# Side-chain swaps in a minibinder against a bacterial HD domain-containing protein

The target is a bacterial HD domain-containing protein.

Target sequence: MNKILLVQSKLLNKINQYKHTAERDYPIEWEKIHMVSCAKIGLLLAAKRNIEPEMAAIACSLHDYGRIVTGKQAYHAVNGYEPVKEFLAEIGLFTNDEIEKLAQAVKNHSNKHVVGTPLEEIVKDADVLDCYQYGDELERPEQRERLKKVIAELGYSELS

Starting binder: MKVTKEDVIKILKEYVKELEKSGKEVDLEGLIEIDEKYDNIAKELAKNVKTFKDFLLVVSVGYF

Backbone model:
């Protein structure tokens, strides 16, 4: 839990180095909102799946790091791999193995048709759920299929 | 209290602003207090959850 808040704080500092311009594909304010809400959904999924919640929330917080630093949606997952490793190393709270796991989750999160590690699956699922709750259209068929599966899973586990 | 997308976005904007203030000096105690505050706000919003979308919106604000 403490590492989640520290990472999010440093990520917000990073985001605040940028100003929204017409050249950015998504507003700076969206980058902030999406990372926070996606991380909270990641905690929900980690609890439902009995997966370590801190790593899940951190991976969800960072998943769009490539778009944050470049301003571009195109290739943002792959473009995040090296920069997010540098960011995590600078924070100094993670082993090399943890950094690699987090960076792989960032790199692979756009591959919604591929089943990855449990951590990667949380990020992919949290991403489609967060977009869904804001009313965003999921344009790719594999995104919509992933959403259907995760809604079905969570529908049996609604709050009492 | 009504659970709408617009209200949740407004709440999340305030959450982000509070995190930004405490995060300048890596004030972990302050960050924990802010997170607990928003978990309590989510608890209150949860009283008005009617749909799965409402549930996700509330979880986005806080969780426990």
């Amino acid at each position: 839990m403490n590492k989640i808040l520290l990472v999010q704080s440093k990520l917000l500092n990073k985001i605040n180095q940028y100003k929204h311009t017409a050249e950015r594909d998504y507003p700076i304010e969206w980058e902030k909102i999406h990372m926070v809400s996606c991380a909270k959904i990641g905690l929900l999924l980690a609890a439902k799946r009995n997966i370590e919640p801190e790593m899940a929330a951190i991976a969800c917080s960072l998943h769009d790091y490539g778009r944050i630093v470049t301003g571009k949606q195109a290739y943002h997952a792959v473009n995040g791999y090296e920069p997010v490793k540098e960011f995590l190393a600078e924070i100094g709270l993670f082993t090399n193995d943890e950094i690699e796991k987090l960076a792989q989750a960032v790199k692979n999160h756009s591959n919604k048709h591929v089943v990855g590690t449990p951590l990667e699956e949380i990020v992919k699922d949290a991403d489609v759920l967060d977009c869904y709750q804001y009313g965003d259209e999921l344009e790719r068929p594999e995104q919509r299929e992933r959403l259907k599966k995760v809604i079905a899973e969570l529908g049996y586990s609604e709050l009492s | 209290m009504k659970v709408t997308k617009e209200d949740v976005i407004k709440i999340l904007k305030e959450y982000v602003k509070e995190l930004e203030k405490s995060g300048k000096e890596v004030d972990l105690e302050g960050l924990i207090e802010i997170d607990e505050k928003y978990d309590n706000i989510a608890k209150e919003l949860a009283k008005n959850v009617k749909t799965f979308k409402d549930f996700l919106l509330v979880v986005s604000v806080g969780y426990f």

Every structure and outcome here is a computed view of the interface, and none is a laboratory measurement.

## 1. F52Y/S60L

The first variant is F52Y/S60L. Predicted outcome: a large loss of affinity. Binder F52 lies against target L129, Y132, I151 and L154, whereas the tyrosine meets G155 and Y156 in a shifted pose. Binder L60 adds target I41. Either the hydroxyl or the bulkier leucine may force the shift. The starting binder remains the working design.

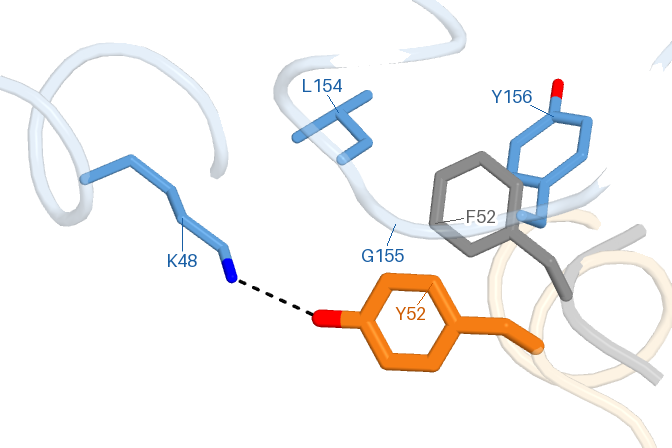
F52Y near target K48, L154, G155 and Y156, with the old binder overlaid on the new pose (old side chain gray, new orange, target blue). In every panel, a dashed line is a polar contact in that particular model; the text goes by what most predictions agree on, which may be fewer bonds.

## 2. G23N/D35M

If edited by G23N/D35M, the binder is predicted to bind less strongly. Its N23 hydrogen-bonds to target S9 and N13, but methionine cannot keep the salt bridge from binder D35 to target K40. The lost charge pair may outweigh the new bonds.

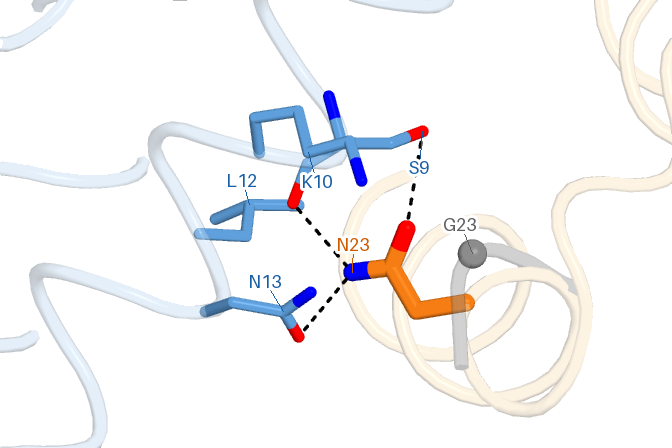
G23N beside target S9, K10, L12 and N13.

## 3. F52A/K53L

In the model, F52A/K53L renders the binder far less sticky, and no reliable pose emerges. Alanine removes the ring that sits among target L129, Y132, I151 and L154, while leucine replaces a lysine beside target Y132 and Q133. Either loss could unseat the binder's third helix.

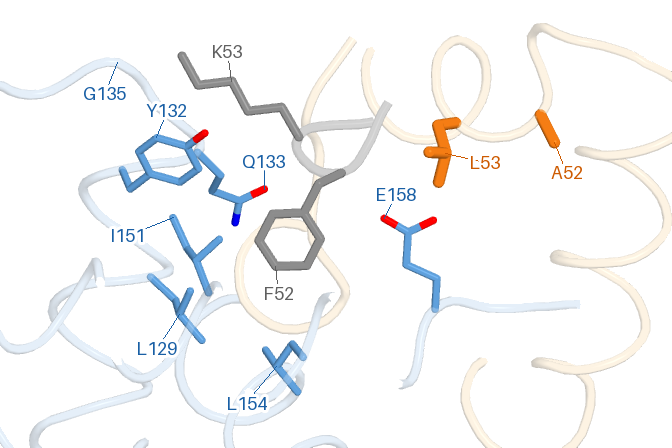
F52A/K53L overlaid on the earlier pose, near target L129, Y132, Q133, I151 and L154.

## 4. K13G/L28F

For K13G/L28F, the predicted outcome is a loss of affinity. Glycine gives up the lysine's contact with target E29, only grazes I33, and may loosen the binder's first helix. Binder F28 keeps target L6 but loses N2. Both swaps thin the interface, so the blame cannot be divided.

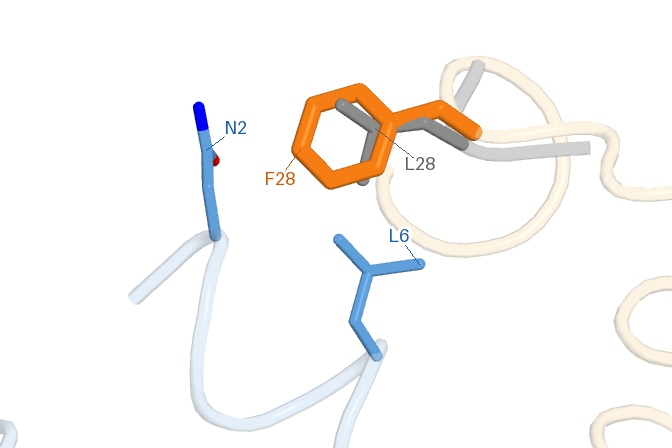
L28F beside target N2 and L6.

## 5. V16M/Y63L

With V16M/Y63L, the binder is expected to bind about as strongly. Its M16 adds target I33 and V36 to the valine's partners, L12 and K32, and its L63 still meets target L43. The wider contact brings no evident benefit, and neither swap is kept.

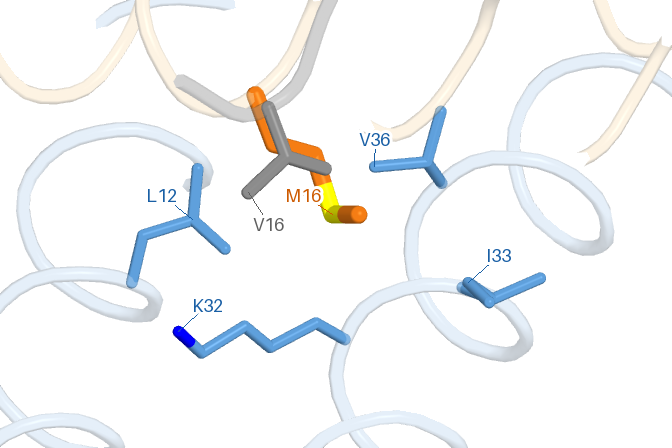
V16M among target L12, K32, I33 and V36.

## 6. K53Y/V59E

K53Y/V59E leaves the modelled binder about as sticky as before. Its Y53 loses target Q133 but both rests on and hydrogen-bonds to Y132, perhaps an even trade. Binder E59 still touches target L44, presumably through its methylene groups. The working design is unchanged.

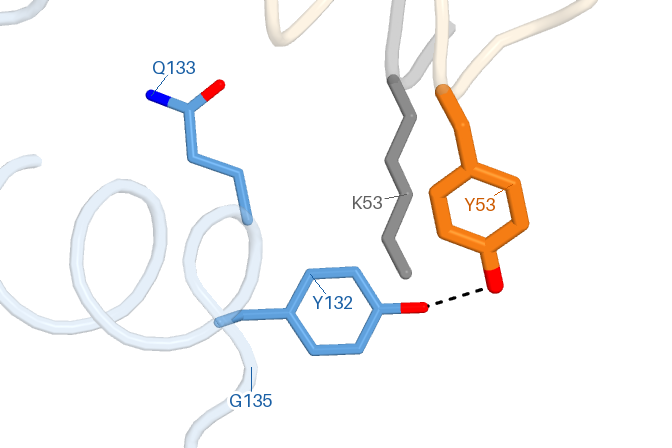
K53Y near target Y132, Q133 and G135.

## 7. I32V/K53V

The variant is I32V/K53V. Predicted outcome: a large loss of affinity, with no dependable pose. Binder I32 only brushes target N2 and L5, whereas binder K53 lies along target Y132 and Q133. A short, branched valine may be a poor substitute for that long side chain.

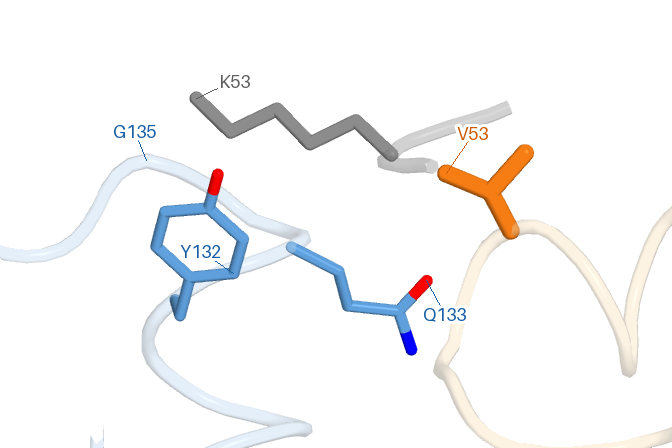
K53V overlaid on the earlier pose, near target Y132, Q133 and G135.

## 8. D35I/L57H

If the binder takes D35I/L57H, it is predicted to bind far less strongly, and its placement becomes uncertain. Isoleucine cannot pair with the charge of target K40, and histidine replaces a leucine resting on target Q133. As in variant 2, the missing salt bridge is a plausible cause.

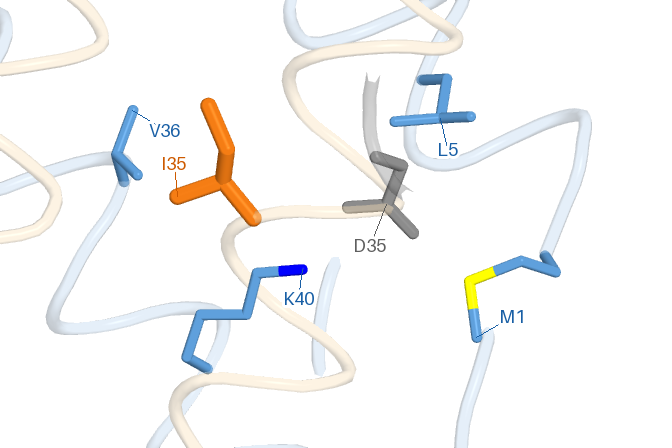
D35I overlaid on the earlier pose, near target M1, L5, V36 and K40.

## 9. I9V/F55Y

I9V/F55Y makes the binder neither noticeably more nor less sticky in the prediction. Its V9 retains target Y134 and its Y55 retains target L44. Both sites appear to accept these conservative swaps, which are not carried forward.

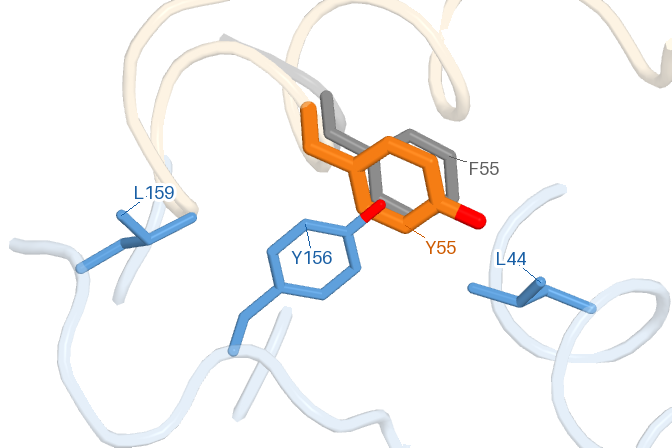
F55Y near target L44, Y156 and L159.

## 10. L28M/I32V

For L28M/I32V, the prediction is essentially unchanged affinity. Methionine keeps the leucine's contacts with target N2 and L6 and adds M1, while valine merely skims target L5. Neither is kept, but tolerance of I32V here points to K53V as the likelier problem in variant 7.

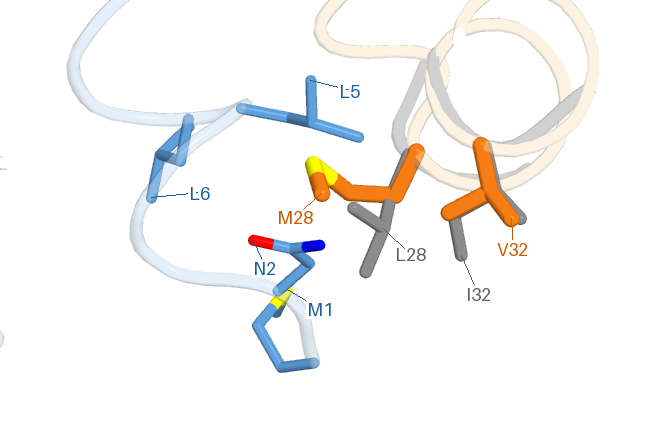
L28M/I32V beside target M1, N2, L5 and L6.

## 11. E25N/D39Q

Edited by E25N/D39Q, the binder is predicted to bind more strongly. Neither new amide touches the target steadily, and of the old residues only binder D39 grazes it, at K40. The contacts do not explain the gain, although removing two negative charges could alter longer-range electrostatics. Both swaps enter the working design.

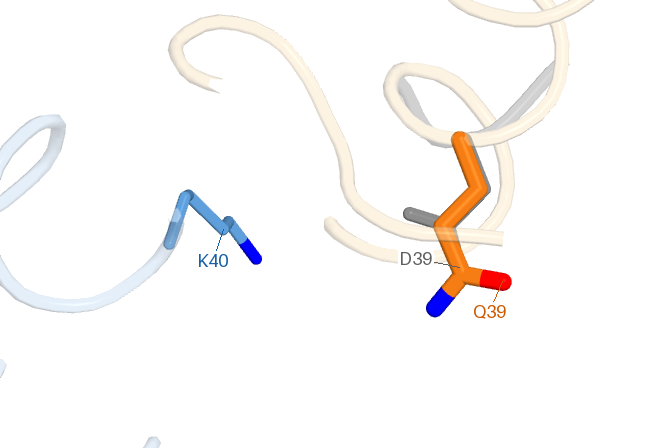
D39Q near target K40.

## 12. K5A/L31Y

As modelled, K5A/L31Y renders the binder much less sticky. Alanine forfeits the lysine's packing against target Y134 and its hydrogen bond to that residue's backbone. Binder Y31 still meets target L5, but the bridge from binder D35 to target K40 disappears. The lost anchor, the larger ring or both may be responsible.

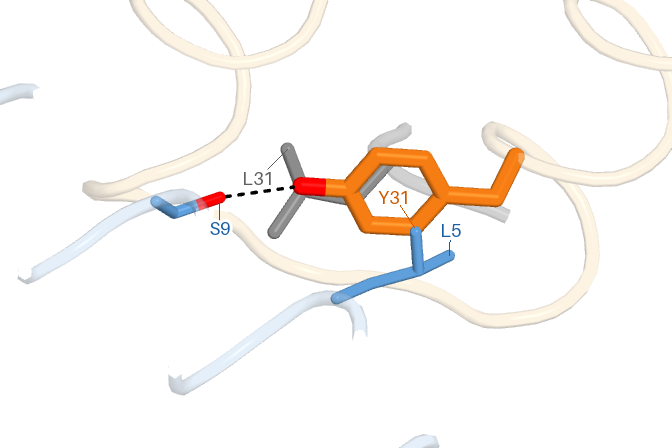
L31Y beside target L5 and S9.

## 13. L12I/E20D

The variant is L12I/E20D. Predicted outcome: little change in affinity. Binder I12 keeps target I33 and adds V36. The shorter binder D20 still hydrogen-bonds to target N16, but loses target L12 and the salt bridge with K32. Gain and loss may cancel, and the pair is set aside.

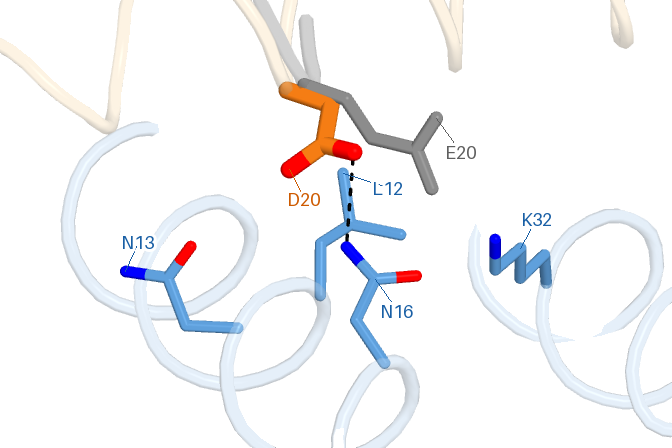
E20D near target L12, N13, N16 and K32.

## 14. L12I/S22L

With L12I/S22L, the binder is expected to bind more strongly. Its I12 again spans target I33 and V36, now with binder E20 intact. Position 22 has no lasting target contact before or after, though leucine may stabilize the binder's helix. Neither swap is tested alone, and both join the working design.

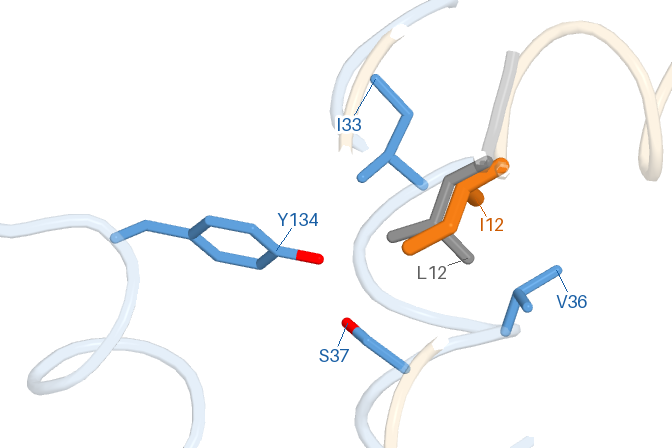
L12I among target I33, V36, S37 and Y134.

## 15. I12S/K53T

I12S/K53T renders the binder far less sticky in the prediction. Serine keeps target I33 but loses V36, threonine scarcely reaches target Y132, and binder L56 also loses Y132. Smaller, polar side chains seem to leave two greasy patches poorly covered.

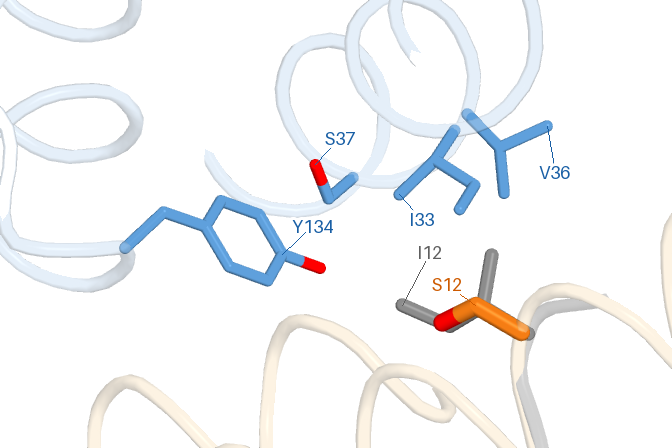
I12S among target I33, V36, S37 and Y134.

## 16. V16Y/L28Q

For V16Y/L28Q, computed affinity stays about level. Tyrosine keeps target L12 and K32 and adds V36. Glutamine trades the leucine's packing for contact with target M1 and a hydrogen bond to the N2 backbone. Extra bulk at binder position 16 again shows no clear reward, and neither swap is retained.

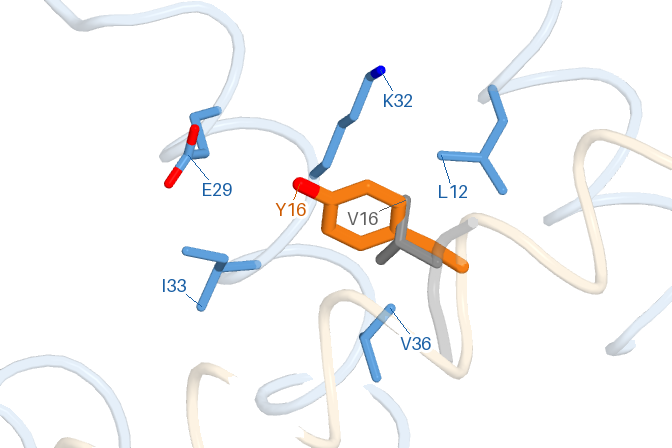
V16Y near target L12, E29, K32, I33 and V36.

## 17. L19A/D35R

If edited by L19A/D35R, the binder is predicted to bind far less strongly. Its A19 loses target L12, though its backbone bonds to target S9. Binder R35 loses target L5 and K40, and binder L28 leaves target N2 and L6. Repulsion between the arginine and target K40 may compound the lost hydrophobic contact.

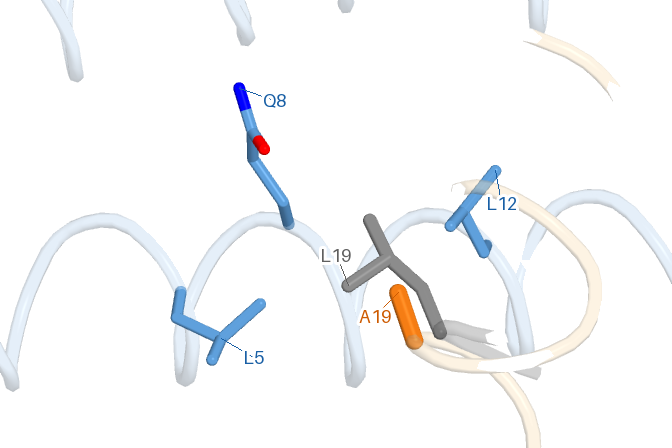
L19A near target L5, Q8 and L12.

## 18. L31S/L56E

In the model, L31S/L56E makes the binder much less sticky. Serine still touches target L5, but glutamate abandons the leucine's site at target L129, Y132 and Q133 for Y156. The pose shifts, binder F52 loses target L129 and Y132, and the bridge to target K40 breaks. A carboxylate probably suits this largely nonpolar site poorly.

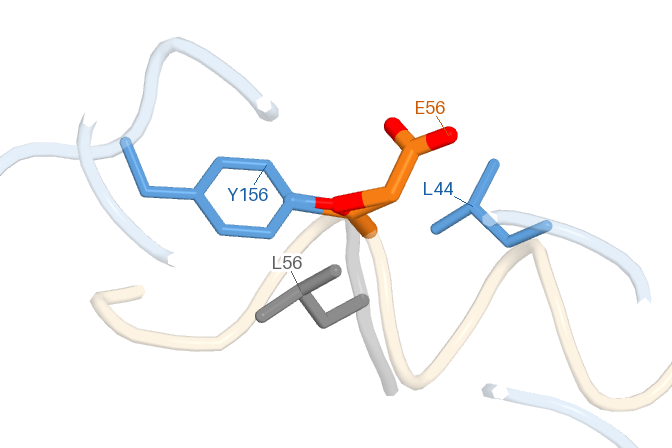
L56E near target L44 and Y156, with the old binder overlaid on the new pose.

## What the predictions favor

The best design overall carries L12I/S22L/E25N/D39Q.

Final binder: MKVTKEDVIKIIKEYVKELEKLGKNVDLEGLIEIDEKYQNIAKELAKNVKTFKDFLLVVSVGYF

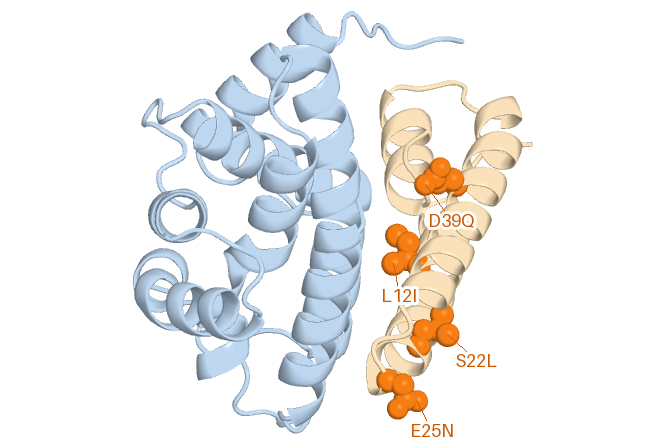
The final complex, with the target pale blue, the binder pale orange and the side chains of L12I/S22L/E25N/D39Q as orange spheres.

On the binder's third helix, the predictions favor nonpolar F52 and L56 against the target patch around L129 and Y132. Binder position 53 appears to need enough reach to cover target Y132: lysine or tyrosine serves, whereas variants with leucine, valine or threonine fare badly.

On the second helix, they favor binder D35 opposite target K40. Every variant that loses this salt bridge has lower predicted affinity.

On the first helix, they favor binder K5 against target Y134, a branched hydrophobe at binder position 12 over target I33 and V36, and binder L19 on target L12. Binder positions 16 and 28 accept several side chains without evident gain. Three of the four retained swaps make no steady target contact, so residues outside the interface also deserve attention.

Because all swaps come in pairs, these assignments are inferences. On that basis, the predictions argue against removing the acid at binder position 35, placing charge at 56, changing the ring at 52, or shrinking the side chains at 5, 12 and 19.